Engineer: The target is a polyketide cyclase: MAPITTSIDVDRPPAQVFAYVTDPTRFVEWQKGVVGGHMDGSGTPQVGEKCRTARRIGFAERSVTAELTHIDTPSTWGVHGVDGPIRAVVDVTVDPLDSAHRSRVTIAVDFVGHGIGKLLVPLAVRPQARKEMPRNLATLKQRLEAQPAQQN

The starting minibinder is: DEISEERARRIFGEVMPPAELEELLYQGLIVQMAAPPESDPDLWRKLERAINILMRILASDDPGERRRLKAEYDEVYREFREHFFRRFPQAQ

Predicted starting complex, target first:
């Protein structure tokens, strides 16, 4: 299946946008259903480092672990899920637009189903993600544009 | 990916109302997130049985076989649903 890809333009510099969109401690601010997140490390993120998030589904809350697969600051970042029957593959790209103060954020997400997840991905997980990604990106834009613009 | 989602919905649409499928999928996500297999292995087993029948429906090219599998699914889902709502009464 092709990844579910959504983009939005943000009136902030690429470095500022990248820092916000790739920080798991800020996911709760713009990703519906996320109630917490962090990287296991304490410094600059490194490939192989674990990203842990907690999500609410209905009345249930569950932790999800992903692994950082690539990072090229301030341009690209990616993770892939390493546990459970539904494992997300996420790629974030931040492109500068026609000025140094505007960026395009592109998020591509796919899901790899294992066992029971092979049925759940096409029937529930992908349709829900397709509905929610544009809303999440709109909130991301709103939050970023409420921050003071940062110097390069 | 659109073709996979569209095909699955079309096939299931031939044998069950969309709301019925959506109920199982939502309940399955709750079980997966809130009731790991070691905490309630019998609930998990019932869910797996229901999902396996749905996977067999998706794999079948024979509408008659799909209807027979749906009848089998209905019995297995009834047992799963009873157990599910005992475990998660708030989900009613």
């Amino acid at each position: 299946m092709a990844p579910i890809t959504t983009s939005i333009d943000v009136d902030r510099p690429p470095a500022q946008v990248f820092a916000y969109v790739t920080d798991p401690t800020r996911f709760v601010e713009w990703q519906k259903g996320v109630v917490g997140g962090h990287m296991d490390g304490s410094g600059t993120p490194q490939v192989g480092e674990k990203c842990r998030t907690a999500r609410r589904i209905g009345f249930a809350e569950r932790s999800v672990t992903a692994e950082l697969t690539h990072i090229d600051t301030p341009s690209t970042w990616g993770v892939h899920g390493v546990d459970g029957p539904i494992r997300a593959v996420v790629d974030v790209t931040v492109d500068p637009l026609d000025s140094a103060h505007r960026s395009r954020v592109t998020i591509a997400v796919d899901f790899v189903g294992h066992g029971i997840g092979k049925l759940l991905v096409p029937l529930a997980v992908r349709p829900q993600a397709r509905k929610e990604m544009p809303r999440n990106l709109a909130t991301l834009k709103q939050r970023l544009e409420a921050q003071p613009a940062q110097q390069n | 990916d659109e073709i996979s989602e569209e095909r699955a919905r079309r096939i299931f649409g031939e044998v069950m109302p969309p709301a019925e499928l959506e109920e199982l999928l939502y309940q399955g996500l709750i079980v997966q997130m809130a009731a790991p297999p070691e905490s309630d292995p019998d609930l998990w087993r019932k869910l797996e049985r229901a999902i396996n029948i749905l996977m067999r429906i998706l794999a079948s090219d024979d509408p008659g076989e799909r209807r027979r599998l749906k009848a089998e699914y209905d019995e297995v889902y009834r047992e799963f649903r009873e157990h599910f709502f005992r475990r998660f009464p708030q989900a009613q």

How does it sit?

Analyst: All structures and changes in binding here are computed, not measured. The binder's Phe12, Leu21, Leu25 and Ile51, spread over three helices, cover a hydrophobic helical stretch of the target that includes Ile116, Leu119, Leu120 and Leu123. Binder Ile30 and Met33 reach a second patch, from target Ile57 to Arg62.

Engineer: Binder Leu54, in helix 3, rests against target Leu119. How does methionine in its place rate?

Analyst: Beneficial, by prediction, so this design becomes the baseline. Met54 still touches Leu119, but the pose shifts, bringing binder Leu25 and Leu29 onto target Ile116. The flexible side chain may let the helices settle differently.

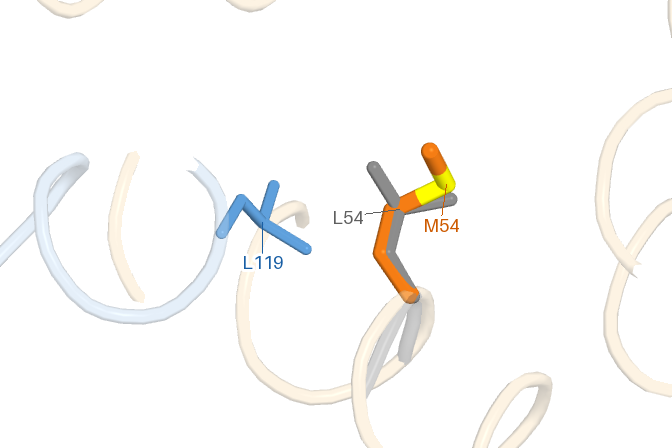
Methionine in place of Leu54 beside target Leu119, with the old side chain gray, the new one orange and the target blue. Dashes in these pictures mark polar contacts in a single prediction; only those that persist from model to model count as bonds in the text.

Engineer: Binder Leu25, in helix 2, touches target Ile116, Leu119, Leu120 and Leu123. Does tyrosine there favour or disfavour complex formation?

Analyst: It is predicted to disfavour it. In a shifted pose, the tyrosine meets target Leu120, Ala124 and Val125, and two hydrogen bonds to the target backbone disappear elsewhere. The ring is probably too bulky, and leucine stays.

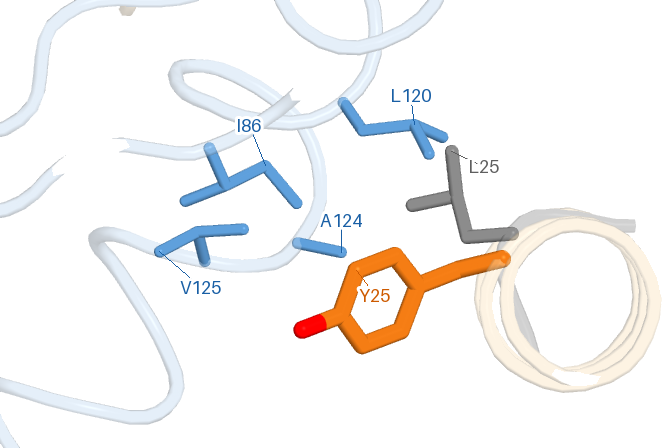
Tyrosine in place of Leu25, with target Ile86, Leu120, Ala124 and Val125.

Engineer: Binder Asn52, in helix 3, only grazes target Lys118. With glutamine there, does binding match, exceed or fall short of the baseline?

Analyst: It falls short in the prediction, so asparagine stays. Gln52 makes no lasting target contact, and so small a change hardly explains the loss.

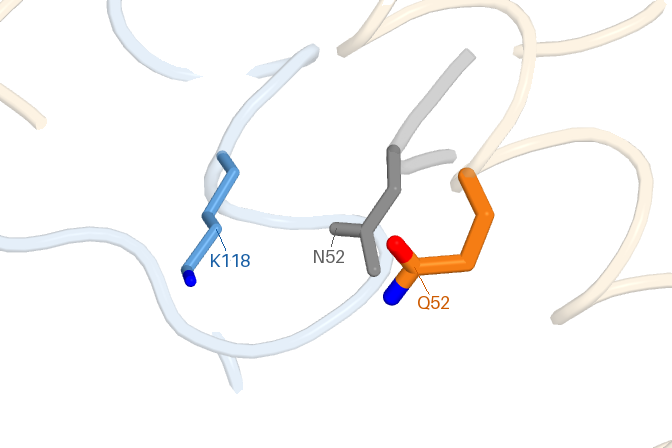
Glutamine in place of Asn52, with target Lys118.

Engineer: Binder Gln32, in helix 2, touches target Pro85 and hydrogen-bonds to the backbone of His114 and Ile116. Rate isoleucine in its place.

Analyst: Strongly beneficial, as modelled, and it joins the baseline. The pose shifts, and Ile32 nestles among target Pro85, Ile86, Ile116 and Leu120, while binder Ile3 reaches target Leu119 and Pro122. Burying a branched hydrocarbon in these nonpolar surroundings apparently outweighs the lost hydrogen bonds.

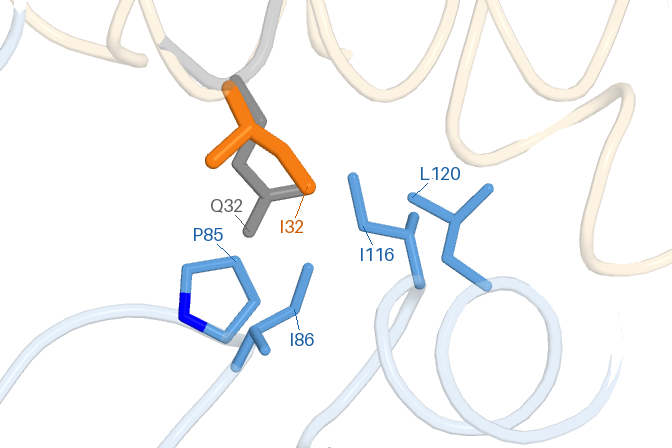
Isoleucine in place of Gln32, with target Pro85, Ile86, Ile116 and Leu120.

Engineer: Is the complex favoured by methionine in place of Leu29, a helix 2 residue lying against target Ile57?

Analyst: Predicted formation is about the same, so leucine stays. Met29 adds target Ile86, Leu120 and Val125, but binder Leu25 loses Leu120. One contact may simply replace another.

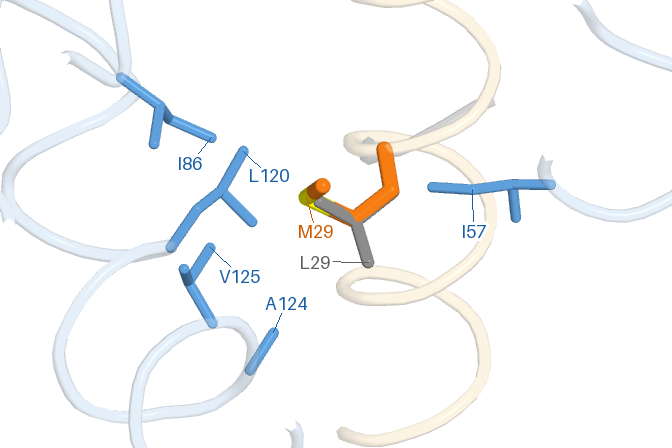
Methionine in place of Leu29, with target Ile57, Ile86, Leu120, Ala124 and Val125.

Engineer: Binder Phe12, in helix 1, covers target Leu119 and Leu123. How does a design with aspartate there compare with the baseline?

Analyst: Its predicted binding falls far short, and the mutation is dropped. Asp12 has no stable target contact, and binder Ile3 loses target Leu119 and Pro122. A short, charged side chain is presumably a poor cover for two leucines.

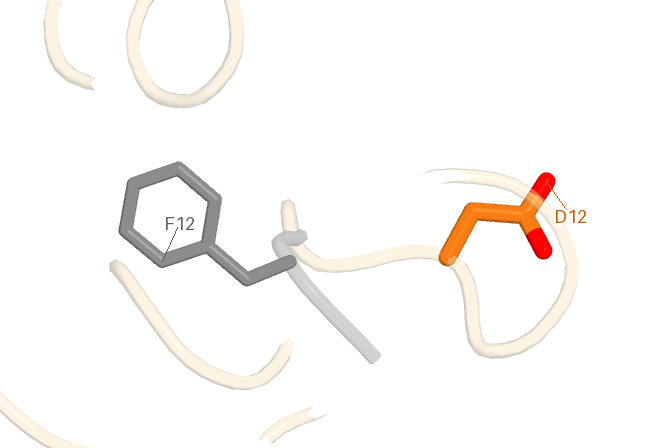
Aspartate in place of Phe12, with the old binder overlaid on the new pose.

Engineer: Binder Glu2, in the opening loop, touches target Met1 and hydrogen-bonds to its backbone. How would you rate phenylalanine there?

Analyst: Neutral, by prediction, so it is not kept. Phe2 touches Met1 without the hydrogen bond, suggesting that this bond matters little.

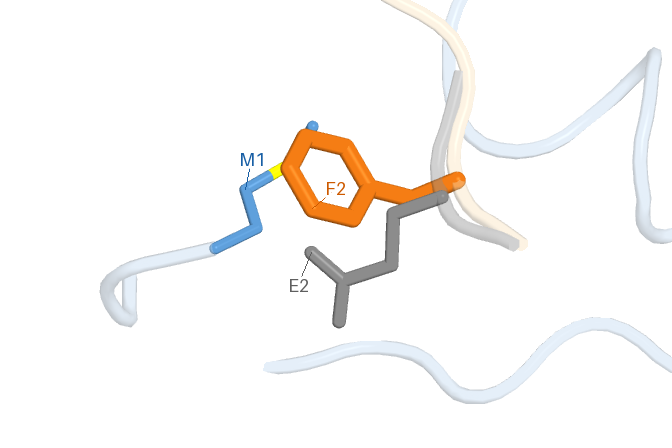
Phenylalanine in place of Glu2, with target Met1.

Engineer: Binder Ala34, in helix 2, just brushes target Ala60. Is complex formation favoured or disfavoured by leucine there?

Analyst: Disfavoured, as computed, so alanine stays. Leu34 contacts target Phe59 and Ala60, but binder Ile30 loses target Ile57, and binder Met33 loses target Arg55. The added bulk may push its neighbours away.

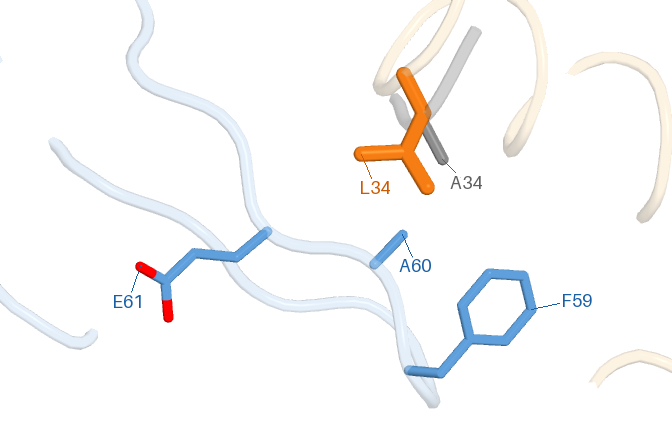
Leucine in place of Ala34, with target Phe59, Ala60 and Glu61.

Engineer: Next door, binder Met33 spreads over target Arg55, Arg56, Ile57, Ala60, Glu61 and Arg62. Does an alanine variant retain, exceed or fall short of baseline binding?

Analyst: It is predicted to exceed it, and becomes the baseline. Ala33 keeps only Arg62, while binder Tyr26 gains target Gly58. Methionine may have been crowding this largely charged surface, so more contact need not mean a better fit.

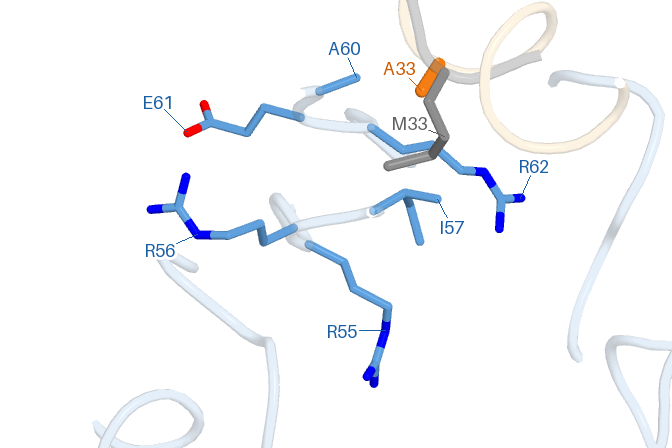
Alanine in place of Met33, with target Arg55, Arg56, Ile57, Ala60, Glu61 and Arg62.

Engineer: Binder Met54 still sits on target Leu119. Rate a return to leucine.

Analyst: The prediction is neutral, and methionine stays. Leu54 holds the same contact, and binder Leu21 picks up target Leu123. Methionine's earlier advantage seems to have depended on the surrounding sequence or pose.

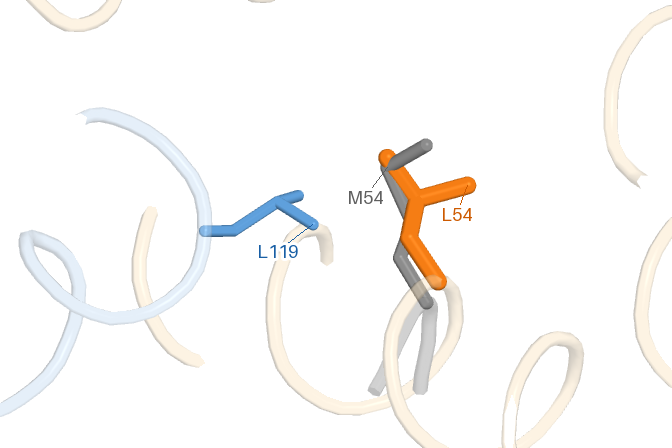
Leucine in place of Met54, with target Leu119.

Engineer: Binder Ala33 touches target Arg62. Does isoleucine in its place favour the complex?

Analyst: It is expected to disfavour it, so alanine remains. Ile33 adds target Ile57, Ala60 and Glu61, but binder Tyr26 loses target Gly58. Both larger residues fare worse than alanine, which suggests that room is limited.

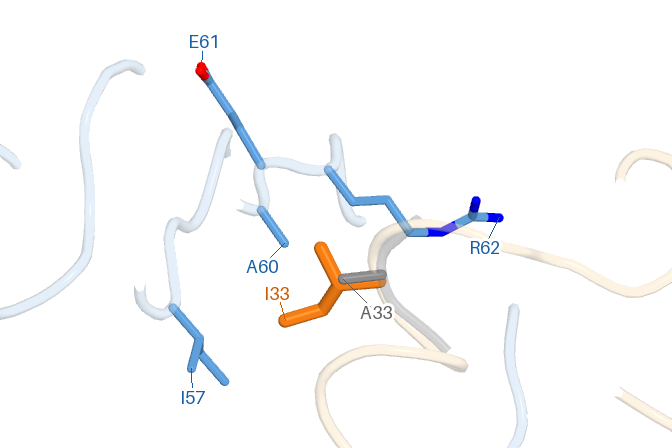
Isoleucine in place of Ala33, with target Ile57, Ala60, Glu61 and Arg62.

Engineer: Binder Arg9, in helix 1, hydrogen-bonds to the backbone of target Leu123. Where does asparagine there leave binding relative to the baseline?

Analyst: Modelled binding is retained, and the baseline stands. The shorter Asn9 scarcely reaches Leu123, while binder Leu25 gains target Ala124. The hydrogen bond looks dispensable.

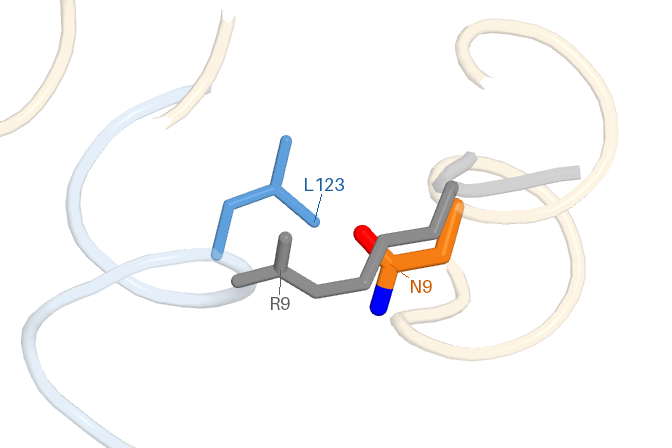
Asparagine in place of Arg9, with target Leu123.

Engineer: In the binder's tail, Gln90 leans on target Phe59. How does phenylalanine in place of Gln90 rate?

Analyst: Most likely neutral, the prediction says, so glutamine stays. Phe90 also meets Phe59, and binder Met55 gains target Lys118. Pairing aromatic rings here seems to add little.

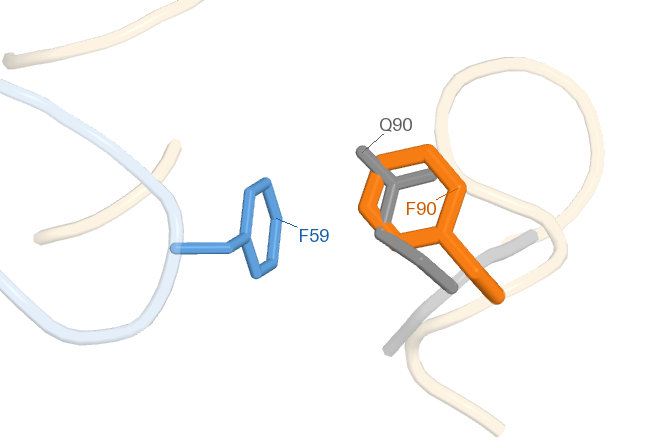
Phenylalanine in place of Gln90, with target Phe59.

Engineer: Binder Glu5, in helix 1, touches target Leu123 and Pro127 and forms a salt bridge with Arg130. Is the complex favoured or disfavoured by glutamine there?

Analyst: Neither, as predicted, and glutamate stays. Gln5 keeps the packing without the salt bridge, perhaps because a charge pair near solvent contributes little.

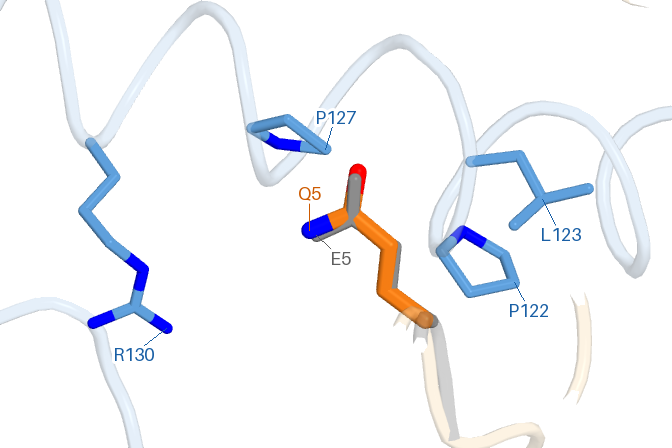
Glutamine in place of Glu5, with target Pro122, Leu123, Pro127 and Arg130.

Engineer: Binder Ala91, in the tail, touches target Phe59. Does a design with methionine there match, exceed or trail the baseline?

Analyst: It matches it in predicted binding and is not adopted. Met91 stays on Phe59. Helix 2 gains contacts with target Ile57, Phe59 and Arg62 but loses Gly58, changes that may offset each other.

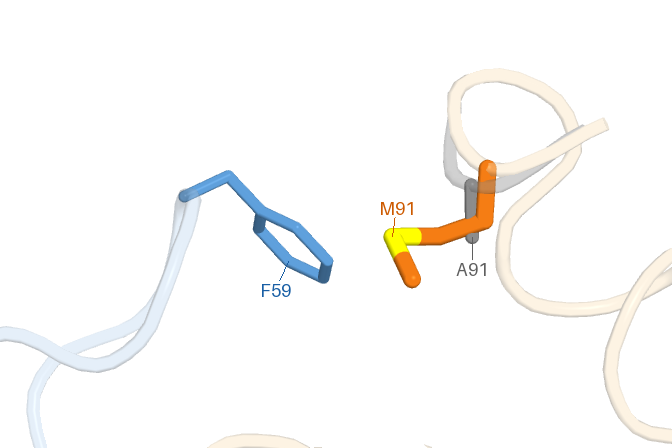
Methionine in place of Ala91, with target Phe59.

Engineer: Which design is best overall?

Analyst: The one with isoleucine in place of Gln32, alanine in place of Met33 and methionine in place of Leu54. It is predicted to bind far better than the start, with a confidently modelled interface: DEISEERARRIFGEVMPPAELEELLYQGLIVIAAAPPESDPDLWRKLERAINIMMRILASDDPGERRRLKAEYDEVYREFREHFFRRFPQAQ

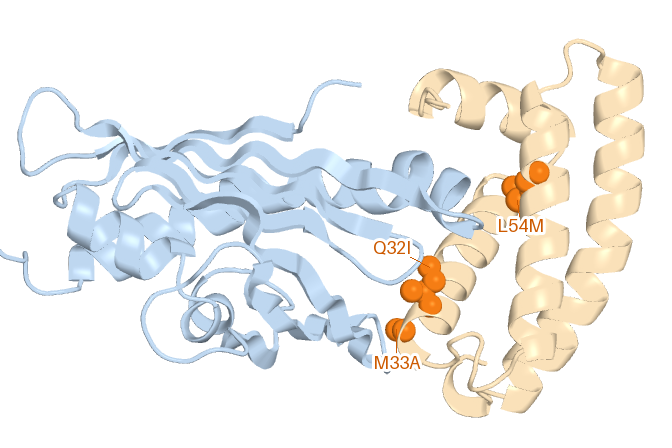
The final complex, with the target pale blue, the binder pale orange and the side chains that differ from the start as orange spheres.

Engineer: What does this target want from a binder?

Analyst: The predictions favour hydrophobic cover for target Ile116, Leu119, Leu120 and Leu123. On the binder, that means phenylalanine at 12, leucine at 25 and isoleucine at 32, which also reaches target Pro85 and Ile86. Methionine or leucine serves at 54. Binder Trp44, Ile51 and Met55 line the same patch, though their contributions are untested.

Facing target Ile57 to Arg62, the predictions favour small residues, with alanine at binder positions 33 and 34. They argue against bulk there, tyrosine at 25, glutamine at 52 and especially aspartate at 12. The polar bonds from binder positions 2, 5 and 9 each appear dispensable, and larger hydrophobic residues at 90 or 91 bring no predicted gain.